Design review: an antibody Fv against an NHLP leader peptide family natural product from unclassified Actinomadura

Target sequence: MPYETEIRDRLIARAMRDHDFRELLLTSAADACQEELGLIPPGCDVRVVADRRDVIHIVVPAQPDGDGP

Starting Fv, with each chain numbered sequentially: VH: EVQLVESGGGLVQPGGSLKLSCAASGFTITDDWLHWVRQASGKGLEWVGRIKSKPRNYATAYAASMRGRLTISRDDSKNTAFLQMNSLKSDDTAMYYCVIKNWRDLPQWGQGTLVTVSS VL: DIVMTQSPLSLSVTPGEPASISCRSSQSLDDDDGLINLEWYLQKPGQSPQPLIYLGPYRFSGVPDRFSGSGSGTDFTLKIIRVEAEDAGTYYCMQQYDTQKTFGQGTRLEIK

Here is the predicted structure of the unmutated complex.
Amino acid sequence: MPYETEIRDRLIARAMRDHDFRELLLTSAADACQEELGLIPPGCDVRVVADRRDVIHIVVPAQPDGDGP
Amino acid sequence: EVQLVESGGGLVQPGGSLKLSCAASGFTITDDWLHWVRQASGKGLEWVGRIKSKPRNYATAYAASMRGRLTISRDDSKNTAFLQMNSLKSDDTAMYYCVIKNWRDLPQWGQGTLVTVSS
Amino acid sequence: DIVMTQSPLSLSVTPGEPASISCRSSQSLDDDDGLINLEWYLQKPGQSPQPLIYLGPYRFSGVPDRFSGSGSGTDFTLKIIRVEAEDAGTYYCMQQYDTQKTFGQGTRLEIK
Repeated sequence: MPYETEIRDRLIARAMRDHDFRELLLTSAADACQEELGLIPPGCDVRVVADRRDVIHIVVPAQPDGDGP
Repeated sequence: EVQLVESGGGLVQPGGSLKLSCAASGFTITDDWLHWVRQASGKGLEWVGRIKSKPRNYATAYAASMRGRLTISRDDSKNTAFLQMNSLKSDDTAMYYCVIKNWRDLPQWGQGTLVTVSS
Repeated sequence: DIVMTQSPLSLSVTPGEPASISCRSSQSLDDDDGLINLEWYLQKPGQSPQPLIYLGPYRFSGVPDRFSGSGSGTDFTLKIIRVEAEDAGTYYCMQQYDTQKTFGQGTRLEIK
């Protein structure tokens, strides 16, 4: 998704300063996106997890499909 | 396959009331905020209002020009939203669209339902 | 309410030539994160509006790459690099910044 970083940064920045928004983002990403962005980002799943000191999150990058446009 | 269908439009006298429906098929509206947008014949688009989803307590907002005359509601079990219009005026004559910005698909606009307010 | 002003209100373009549509807002639509709270729509004759562009420059799925959105602050532009007959219709910008959503008055594009 183009500008994924900007979308993520806006949602995280709001969540860090607004506890109620943080809870909304964790429980209903769809509502959080509609509130902060005016739409749900098309063509993607927005997956949200809370970071905790006793949990390691490993994000494995997508494999190159090797057959681009 | 994915579609929104408005209904309930028709001819009504000034001062009258009308309730519009927006029925969704091919997807479930439970996560979506639903907007109403209108367009008078030969004119531009005008946002009318919207209703949030259940996690935001179905909170509503309305265009200032329509405030006090409208109620937007929804029944997620029927996959349907509603626009109740009261105290109708001739300048409320327009095509009324419902709009959903689904995060898994393209934004969906219905085909519209025509409301004519004429004595 | 945020006022959205489009120009021109009408234009006529020869197939294969570029078109440019301006949208100006009465206040800034961007935040400090590089996203613009603006959408573009096309309404073809006899149809309901269809989405083109969101969050400033992003094309919705299925929108041809001859369409591009640009701009920041209060000045925004929709460009079509080579207009085709199917592009005829009325183009609207809409701001997503405020709870009170507002559209521009529309720009009618005719194909010569």

Every structure and binding outcome here is a prediction, with nothing measured in the laboratory.

1. The predicted interaction with the target suffers when heavy-chain W33Y and light-chain Q96H are made together. Neither the starting design nor this variant settles into a reliable pose, so contacts cannot explain the decline. The starting design remains the parent.

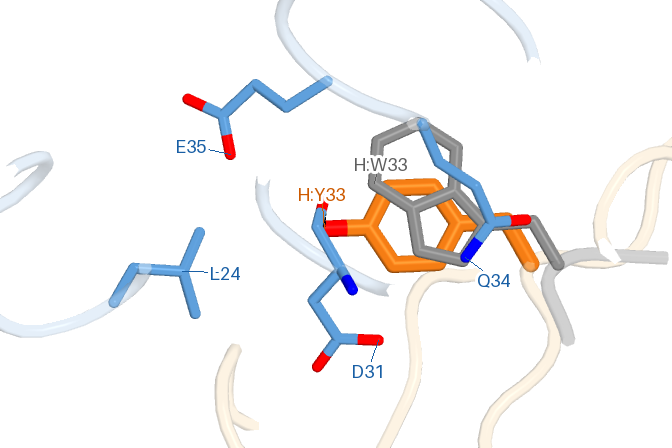
Heavy-chain W33Y is shown with target L24, D31, Q34 and E35, with the old side chain gray, the new one orange and target residues blue. Only one of the repeated predictions is pictured each time, with dashes for its possible hydrogen bonds; the discussion ignores those that don't recur across predictions.

2. If heavy-chain P55F and R56Q are made in CDR-H2, the binder is expected to bind worse. The pair replaces a rigid proline and removes a positive charge, but with the pose still uncertain, neither can be blamed. Both edits are dropped.

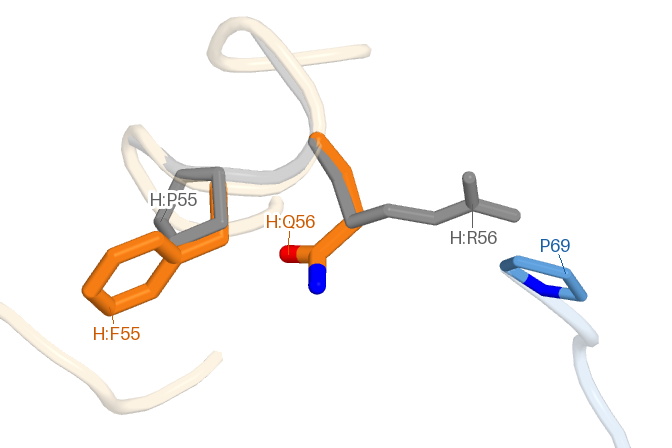
Heavy-chain P55F and R56Q are shown with target P69, the old binder laid onto the new pose.

3. Light-chain L35D with N37Y destabilizes the modelled complex. These edits put a charge and an aromatic ring into CDR-L1, but again there is no dependable pose to interpret. The parent stays as it is.

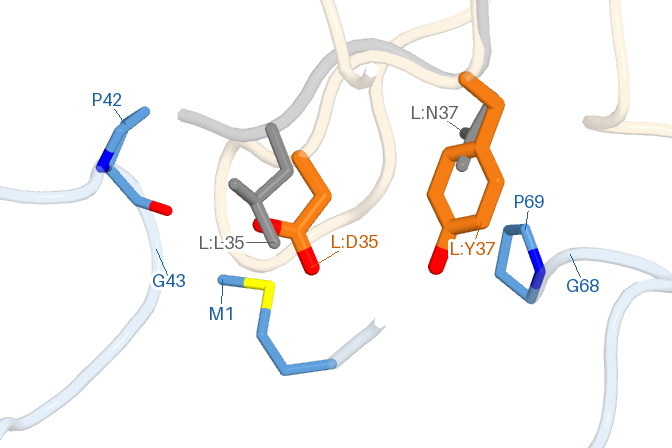
Light-chain L35D and N37Y are shown with target M1, P42, G43, G68 and P69, the old binder laid onto the new pose.

4. The predicted interaction benefits from light-chain D31K. A credible pose now emerges, in which this CDR-L1 lysine forms a salt bridge with target E36 and lies against target R10. The charge reversal probably suits E36 enough to outweigh repulsion from the arginine. This variant becomes the parent.

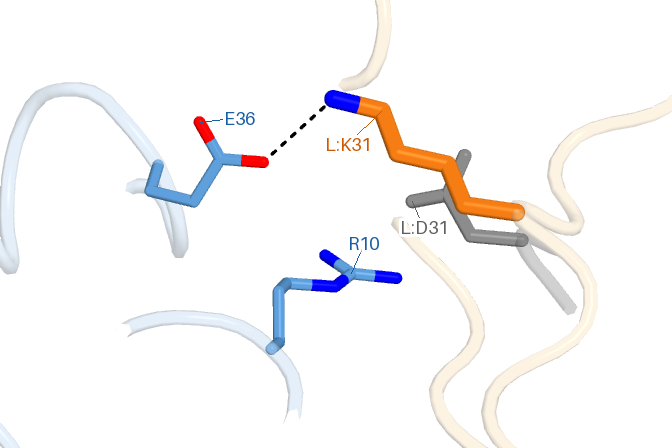
Light-chain D31K is shown with target R10 and E36.

5. With light-chain N37R, the binder is predicted to bind worse. The parent's asparagine hydrogen-bonds to target R10, whereas the variant has no reliable pose. A long cationic side chain is plausibly a poor substitute for a small hydrogen-bond acceptor beside an arginine. N37 is kept.

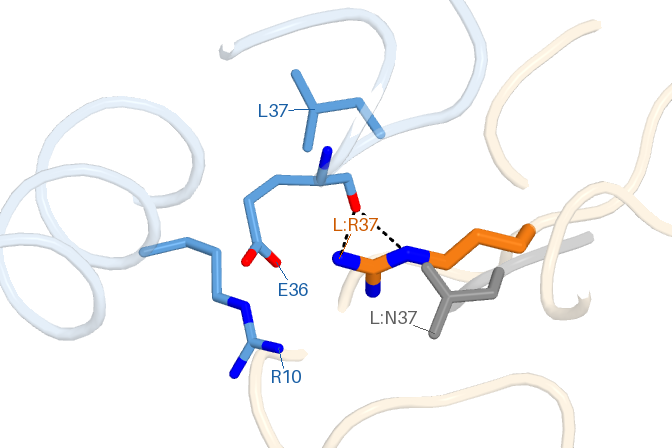
Light-chain N37R is shown with target R10, E36 and L37.

6. Heavy-chain R104Y with light-chain L55I destabilizes the predicted complex. In the parent, R104 in CDR-H3 forms a salt bridge with target D45, and L55 in CDR-L2 rests on a hydrophobic patch of target I7, L37 and L39. The variant's pose is uncertain. Losing the charge or reshaping the leucine could be responsible, and both edits are dropped.

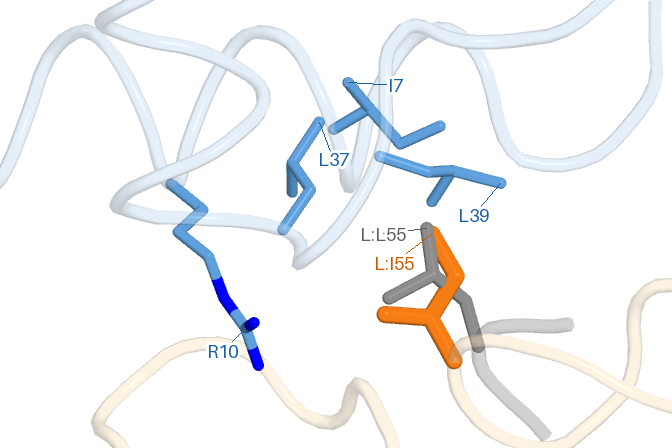
Light-chain L55I is shown with target I7, R10, L37 and L39.

7. The modelled interaction is essentially unaffected by heavy-chain W103E. The CDR-H3 tryptophan leans on target I40, while the glutamate finds no lasting partner. That so little changes suggests the large ring contributes little here. The parent is retained.

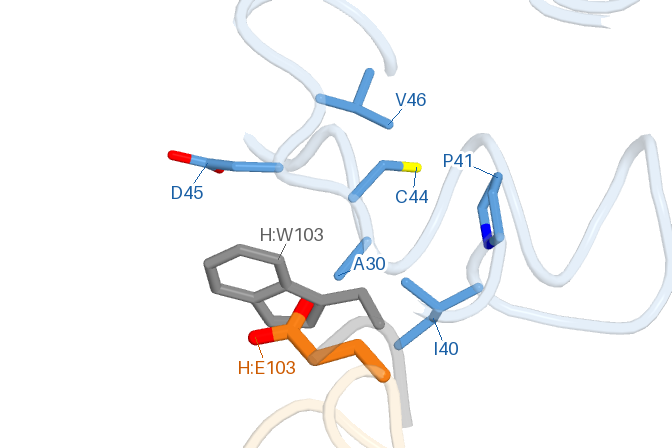
Heavy-chain W103E is shown with target A30, I40, P41, C44, D45 and V46.

8. If heavy-chain S53R and D105I are made, the binder is expected to bind about equally well. S53 in CDR-H2 hydrogen-bonds to target D31; the arginine instead forms a salt bridge with it and hydrogen-bonds to target S28. D105 only grazes target P42, and the isoleucine holds no contact. Elsewhere, heavy-chain K52 pairs with target E35, but heavy-chain P55 loses its contacts and heavy-chain D31 loses a backbone hydrogen bond to target Q34. Gains and losses may cancel, and neither edit is kept.

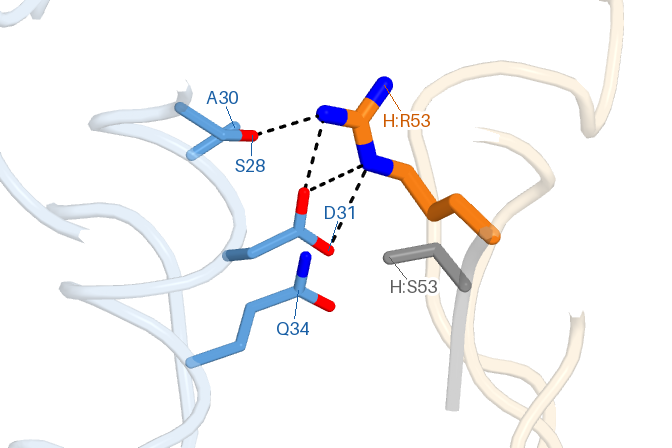
Heavy-chain S53R is shown with target S28, A30, D31 and Q34.

9. Light-chain L35Y destabilizes the computed complex. The CDR-L1 leucine fits against E6, I7 and R10 on a target helix and makes a backbone hydrogen bond to R10. With tyrosine, no trustworthy pose remains, perhaps because the ring is too bulky for that spot. L35 stays.

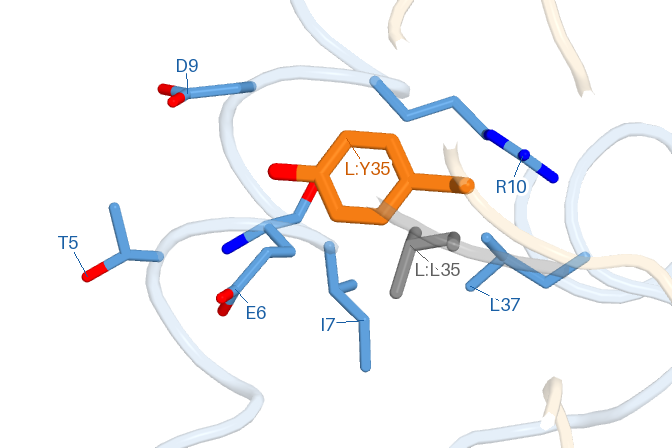
Light-chain L35Y is shown with target T5, E6, I7, D9, R10 and L37, the variant laid onto the parent's pose.

10. The predicted interaction benefits from light-chain P57K. This CDR-L2 proline has no stable target contact, whereas the lysine reaches target E6 to form a salt bridge. Light-chain Y58 also gains a hydrogen bond to E6, light-chain N37 gains one to the backbone of target E36, and heavy-chain R56 pairs with target D20, although light-chain L55 loses target L39. The new charge pair is a likely contributor, and removing proline may let the loop adjust. This variant is the new parent.

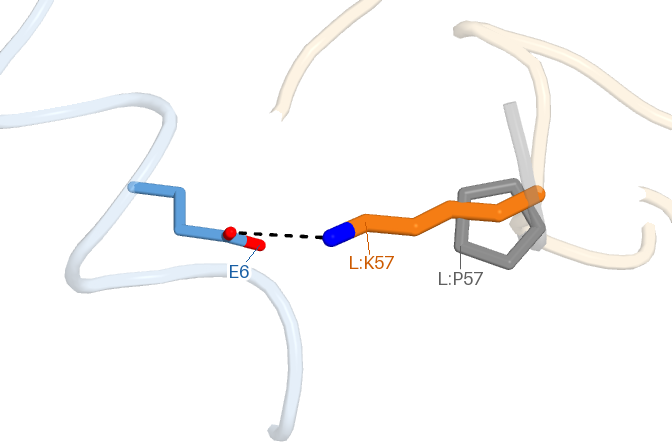
Light-chain P57K is shown with target E6.

11. If heavy-chain S53T and light-chain Y58I are made, the binder is predicted to bind better. Threonine keeps the serine's hydrogen bond to target D31 and, with its extra methyl group, also nestles against that residue. Isoleucine gives up the tyrosine's hydrogen bond to target E6 but contacts target P2 as well as Y3. Light-chain L35 and N37 gain contact with target Y3 and L37, respectively, while heavy-chain R56 shifts from target D20 to D31 and heavy-chain P55 loosens. Closer packing may explain the gain, though neither edit can be credited alone. Both enter the parent.

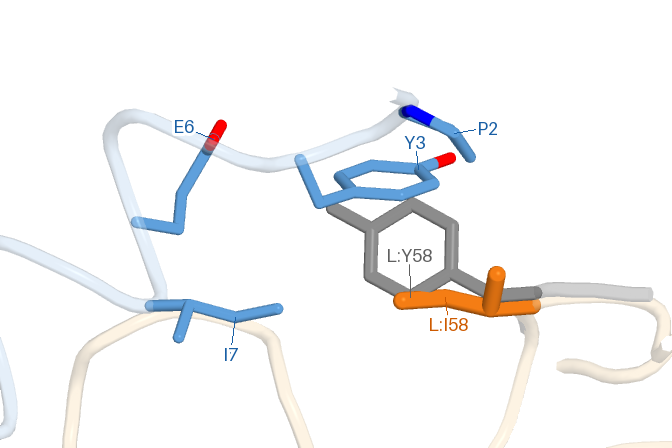
Light-chain Y58I is shown with target P2, Y3, E6 and I7.

12. Heavy-chain P55L leaves the predicted complex about as stable as before. Proline and leucine both merely brush target S28 and D31, so the added hydrophobic bulk apparently finds little to bury. The salt bridge between heavy-chain K52 and target E35 appears again without evident benefit. The edit is not kept.

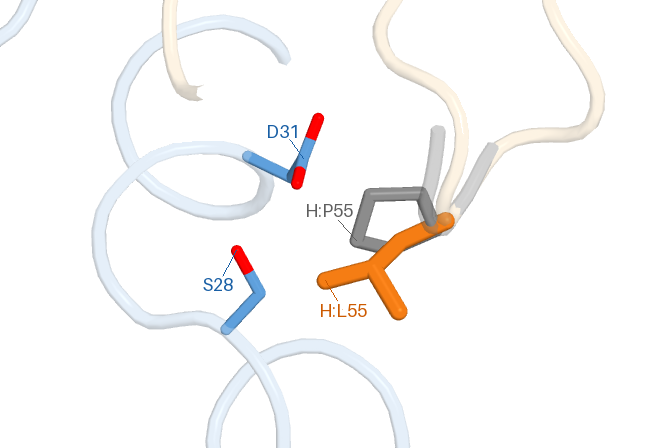
Heavy-chain P55L is shown with target S28 and D31.

13. The computed interaction is largely unaffected by light-chain Q96N. The CDR-L3 glutamine sits against target G38, and the shorter asparagine only skims target L37 and G38. This contact seems to carry little weight, and the parent is unchanged.

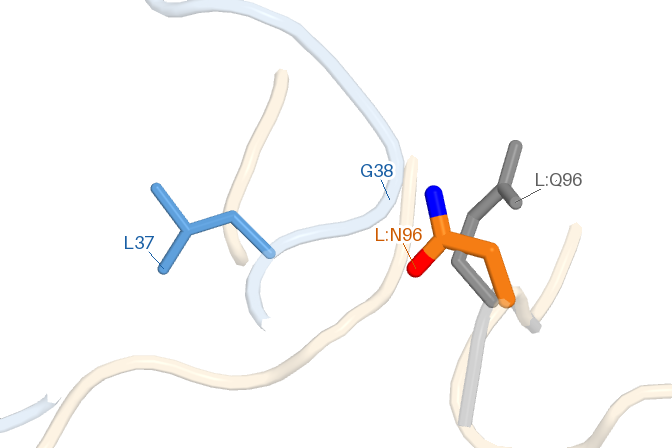
Light-chain Q96N is shown with target L37 and G38.

14. With heavy-chain W33H, the binder is expected to bind about equally well. In CDR-H1, histidine preserves the tryptophan's hydrogen bond to target D31, its backbone hydrogen bond to target Q34 and its packing against Q34. It loses target E35, which heavy-chain K52 takes up. Both rings can donate a hydrogen bond, which may matter more than their size. W33 is retained.

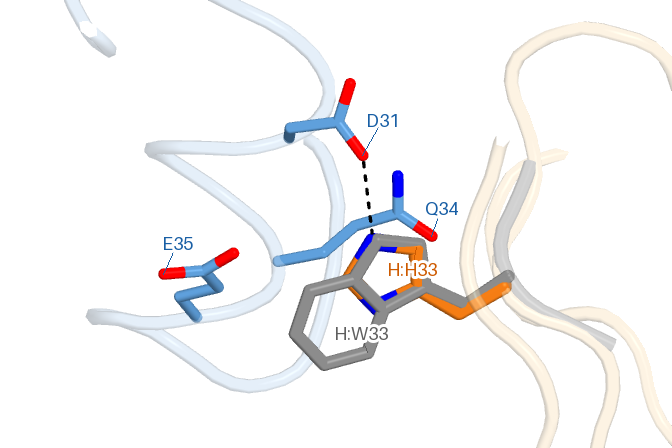
Heavy-chain W33H is shown with target D31, Q34 and E35.

15. Heavy-chain P55K leaves the modelled complex essentially unchanged in stability. Like proline, the lysine makes only glancing contact with target S28 and D31, now adding T27, and it forms no salt bridge. Together with step 12, this suggests a tolerant position at the rim of the interface. The parent stands.

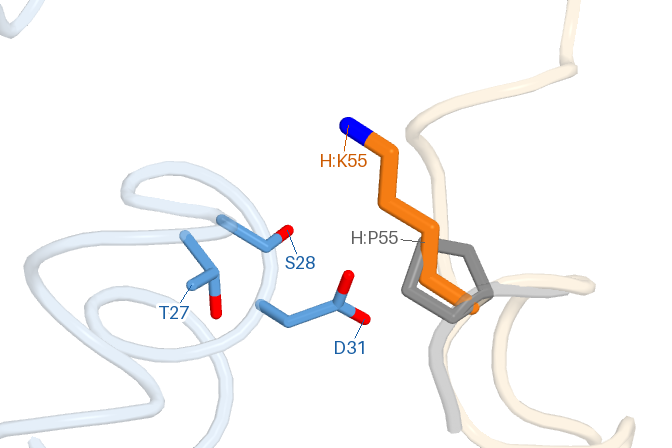
Heavy-chain P55K is shown with target T27, S28 and D31.

16. The predicted interaction suffers with light-chain L55F. Phenylalanine contacts target I7 and L37 just as leucine does, but light-chain N37 loses both its hydrogen bond to the target E36 backbone and its contact with L37. New contacts from light-chain L35 and heavy-chain K52 do not compensate. The patch may be sensitive to shape, which would also fit step 6, where isoleucine is one of two edits. L55 is kept.

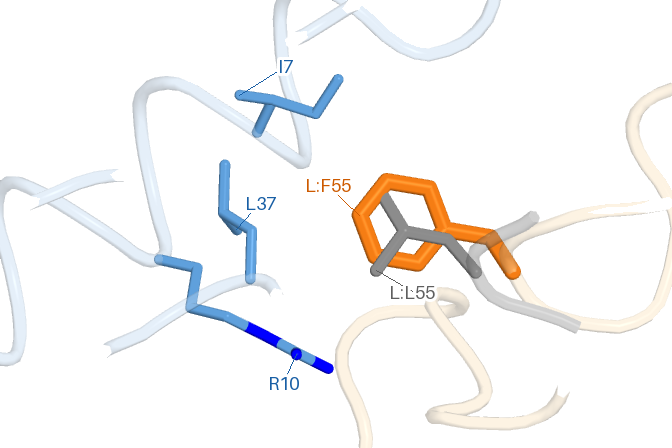
Light-chain L55F is shown with target I7, R10 and L37.

17. If heavy-chain W103K is made, the binder is predicted to bind better. Lysine keeps the tryptophan's contact with target I40 and the main-chain hydrogen bond to target G43, so the contacts do not explain the gain. Its long aliphatic stem may be enough for I40, consistent with the ring being dispensable in step 7. The edit is carried forward.

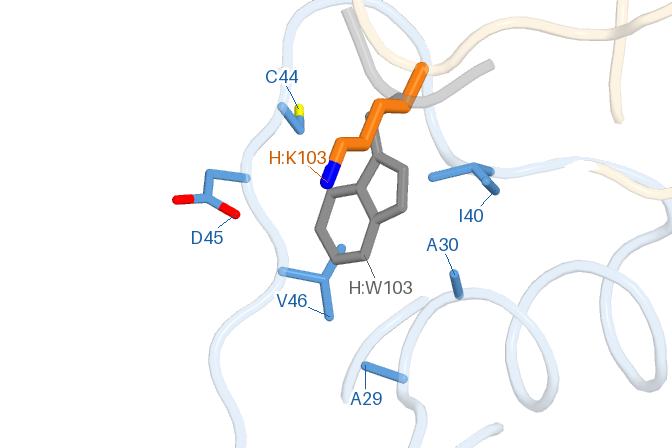
Heavy-chain W103K is shown with target A29, A30, I40, C44, D45 and V46.

The best design carries heavy-chain S53T and W103K and light-chain D31K, P57K and Y58I. It is predicted to bind far better than the start, although its modelled interface is only moderately certain.

Final sequence: VH: EVQLVESGGGLVQPGGSLKLSCAASGFTITDDWLHWVRQASGKGLEWVGRIKTKPRNYATAYAASMRGRLTISRDDSKNTAFLQMNSLKSDDTAMYYCVIKNKRDLPQWGQGTLVTVSS VL: DIVMTQSPLSLSVTPGEPASISCRSSQSLDKDDGLINLEWYLQKPGQSPQPLIYLGKIRFSGVPDRFSGSGSGTDFTLKIIRVEAEDAGTYYCMQQYDTQKTFGQGTRLEIK

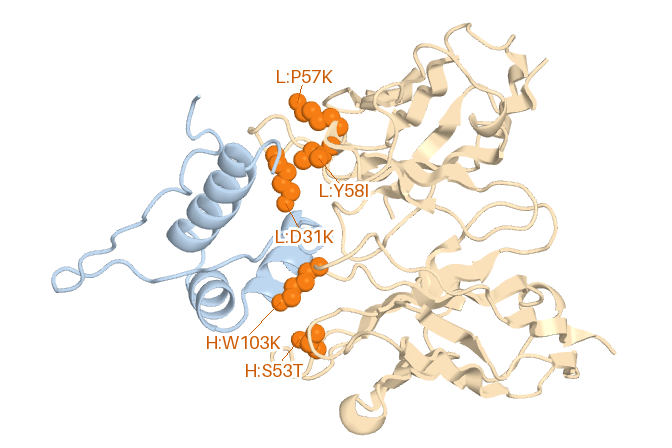
The whole final complex is shown with the target pale blue, the binder pale orange and the side chains that differ from the start as orange spheres.

On this target, the predictions favor a light chain that combines charge pairing with closely fitted aliphatic side chains. Light-chain K31 pairs with target E36, while light-chain D33 and the small, polar N37 engage target R10. Light-chain L35 lies against target Y3 and E6, L55 covers target I7 and L37, and I58 meets target P2 and Y3. Light-chain Y54 and F60 add aromatic contact with target L39 and P42. Lysine is favored over proline at light-chain 57, though in the final model it rests on target Y3 rather than bridging to E6.

In the heavy chain, the models favor hydrogen-bond donors facing target D31: tryptophan or histidine at 33, and threonine at 53, which is tested only alongside light-chain Y58I. Heavy-chain R56 pairs with target E35, and heavy-chain K101 and K103 follow the target loop from G38 to G43. Heavy-chain 55 and light-chain 96 tolerate the single edits tried but gain nothing from them.

The predictions argue against aromatic replacements for light-chain L35 and L55, and against arginine at light-chain 37. Positive charge is not a general remedy: three lysine edits improve predicted binding, but lysine at heavy-chain 55 does not, and an extra salt bridge can appear with no overall gain.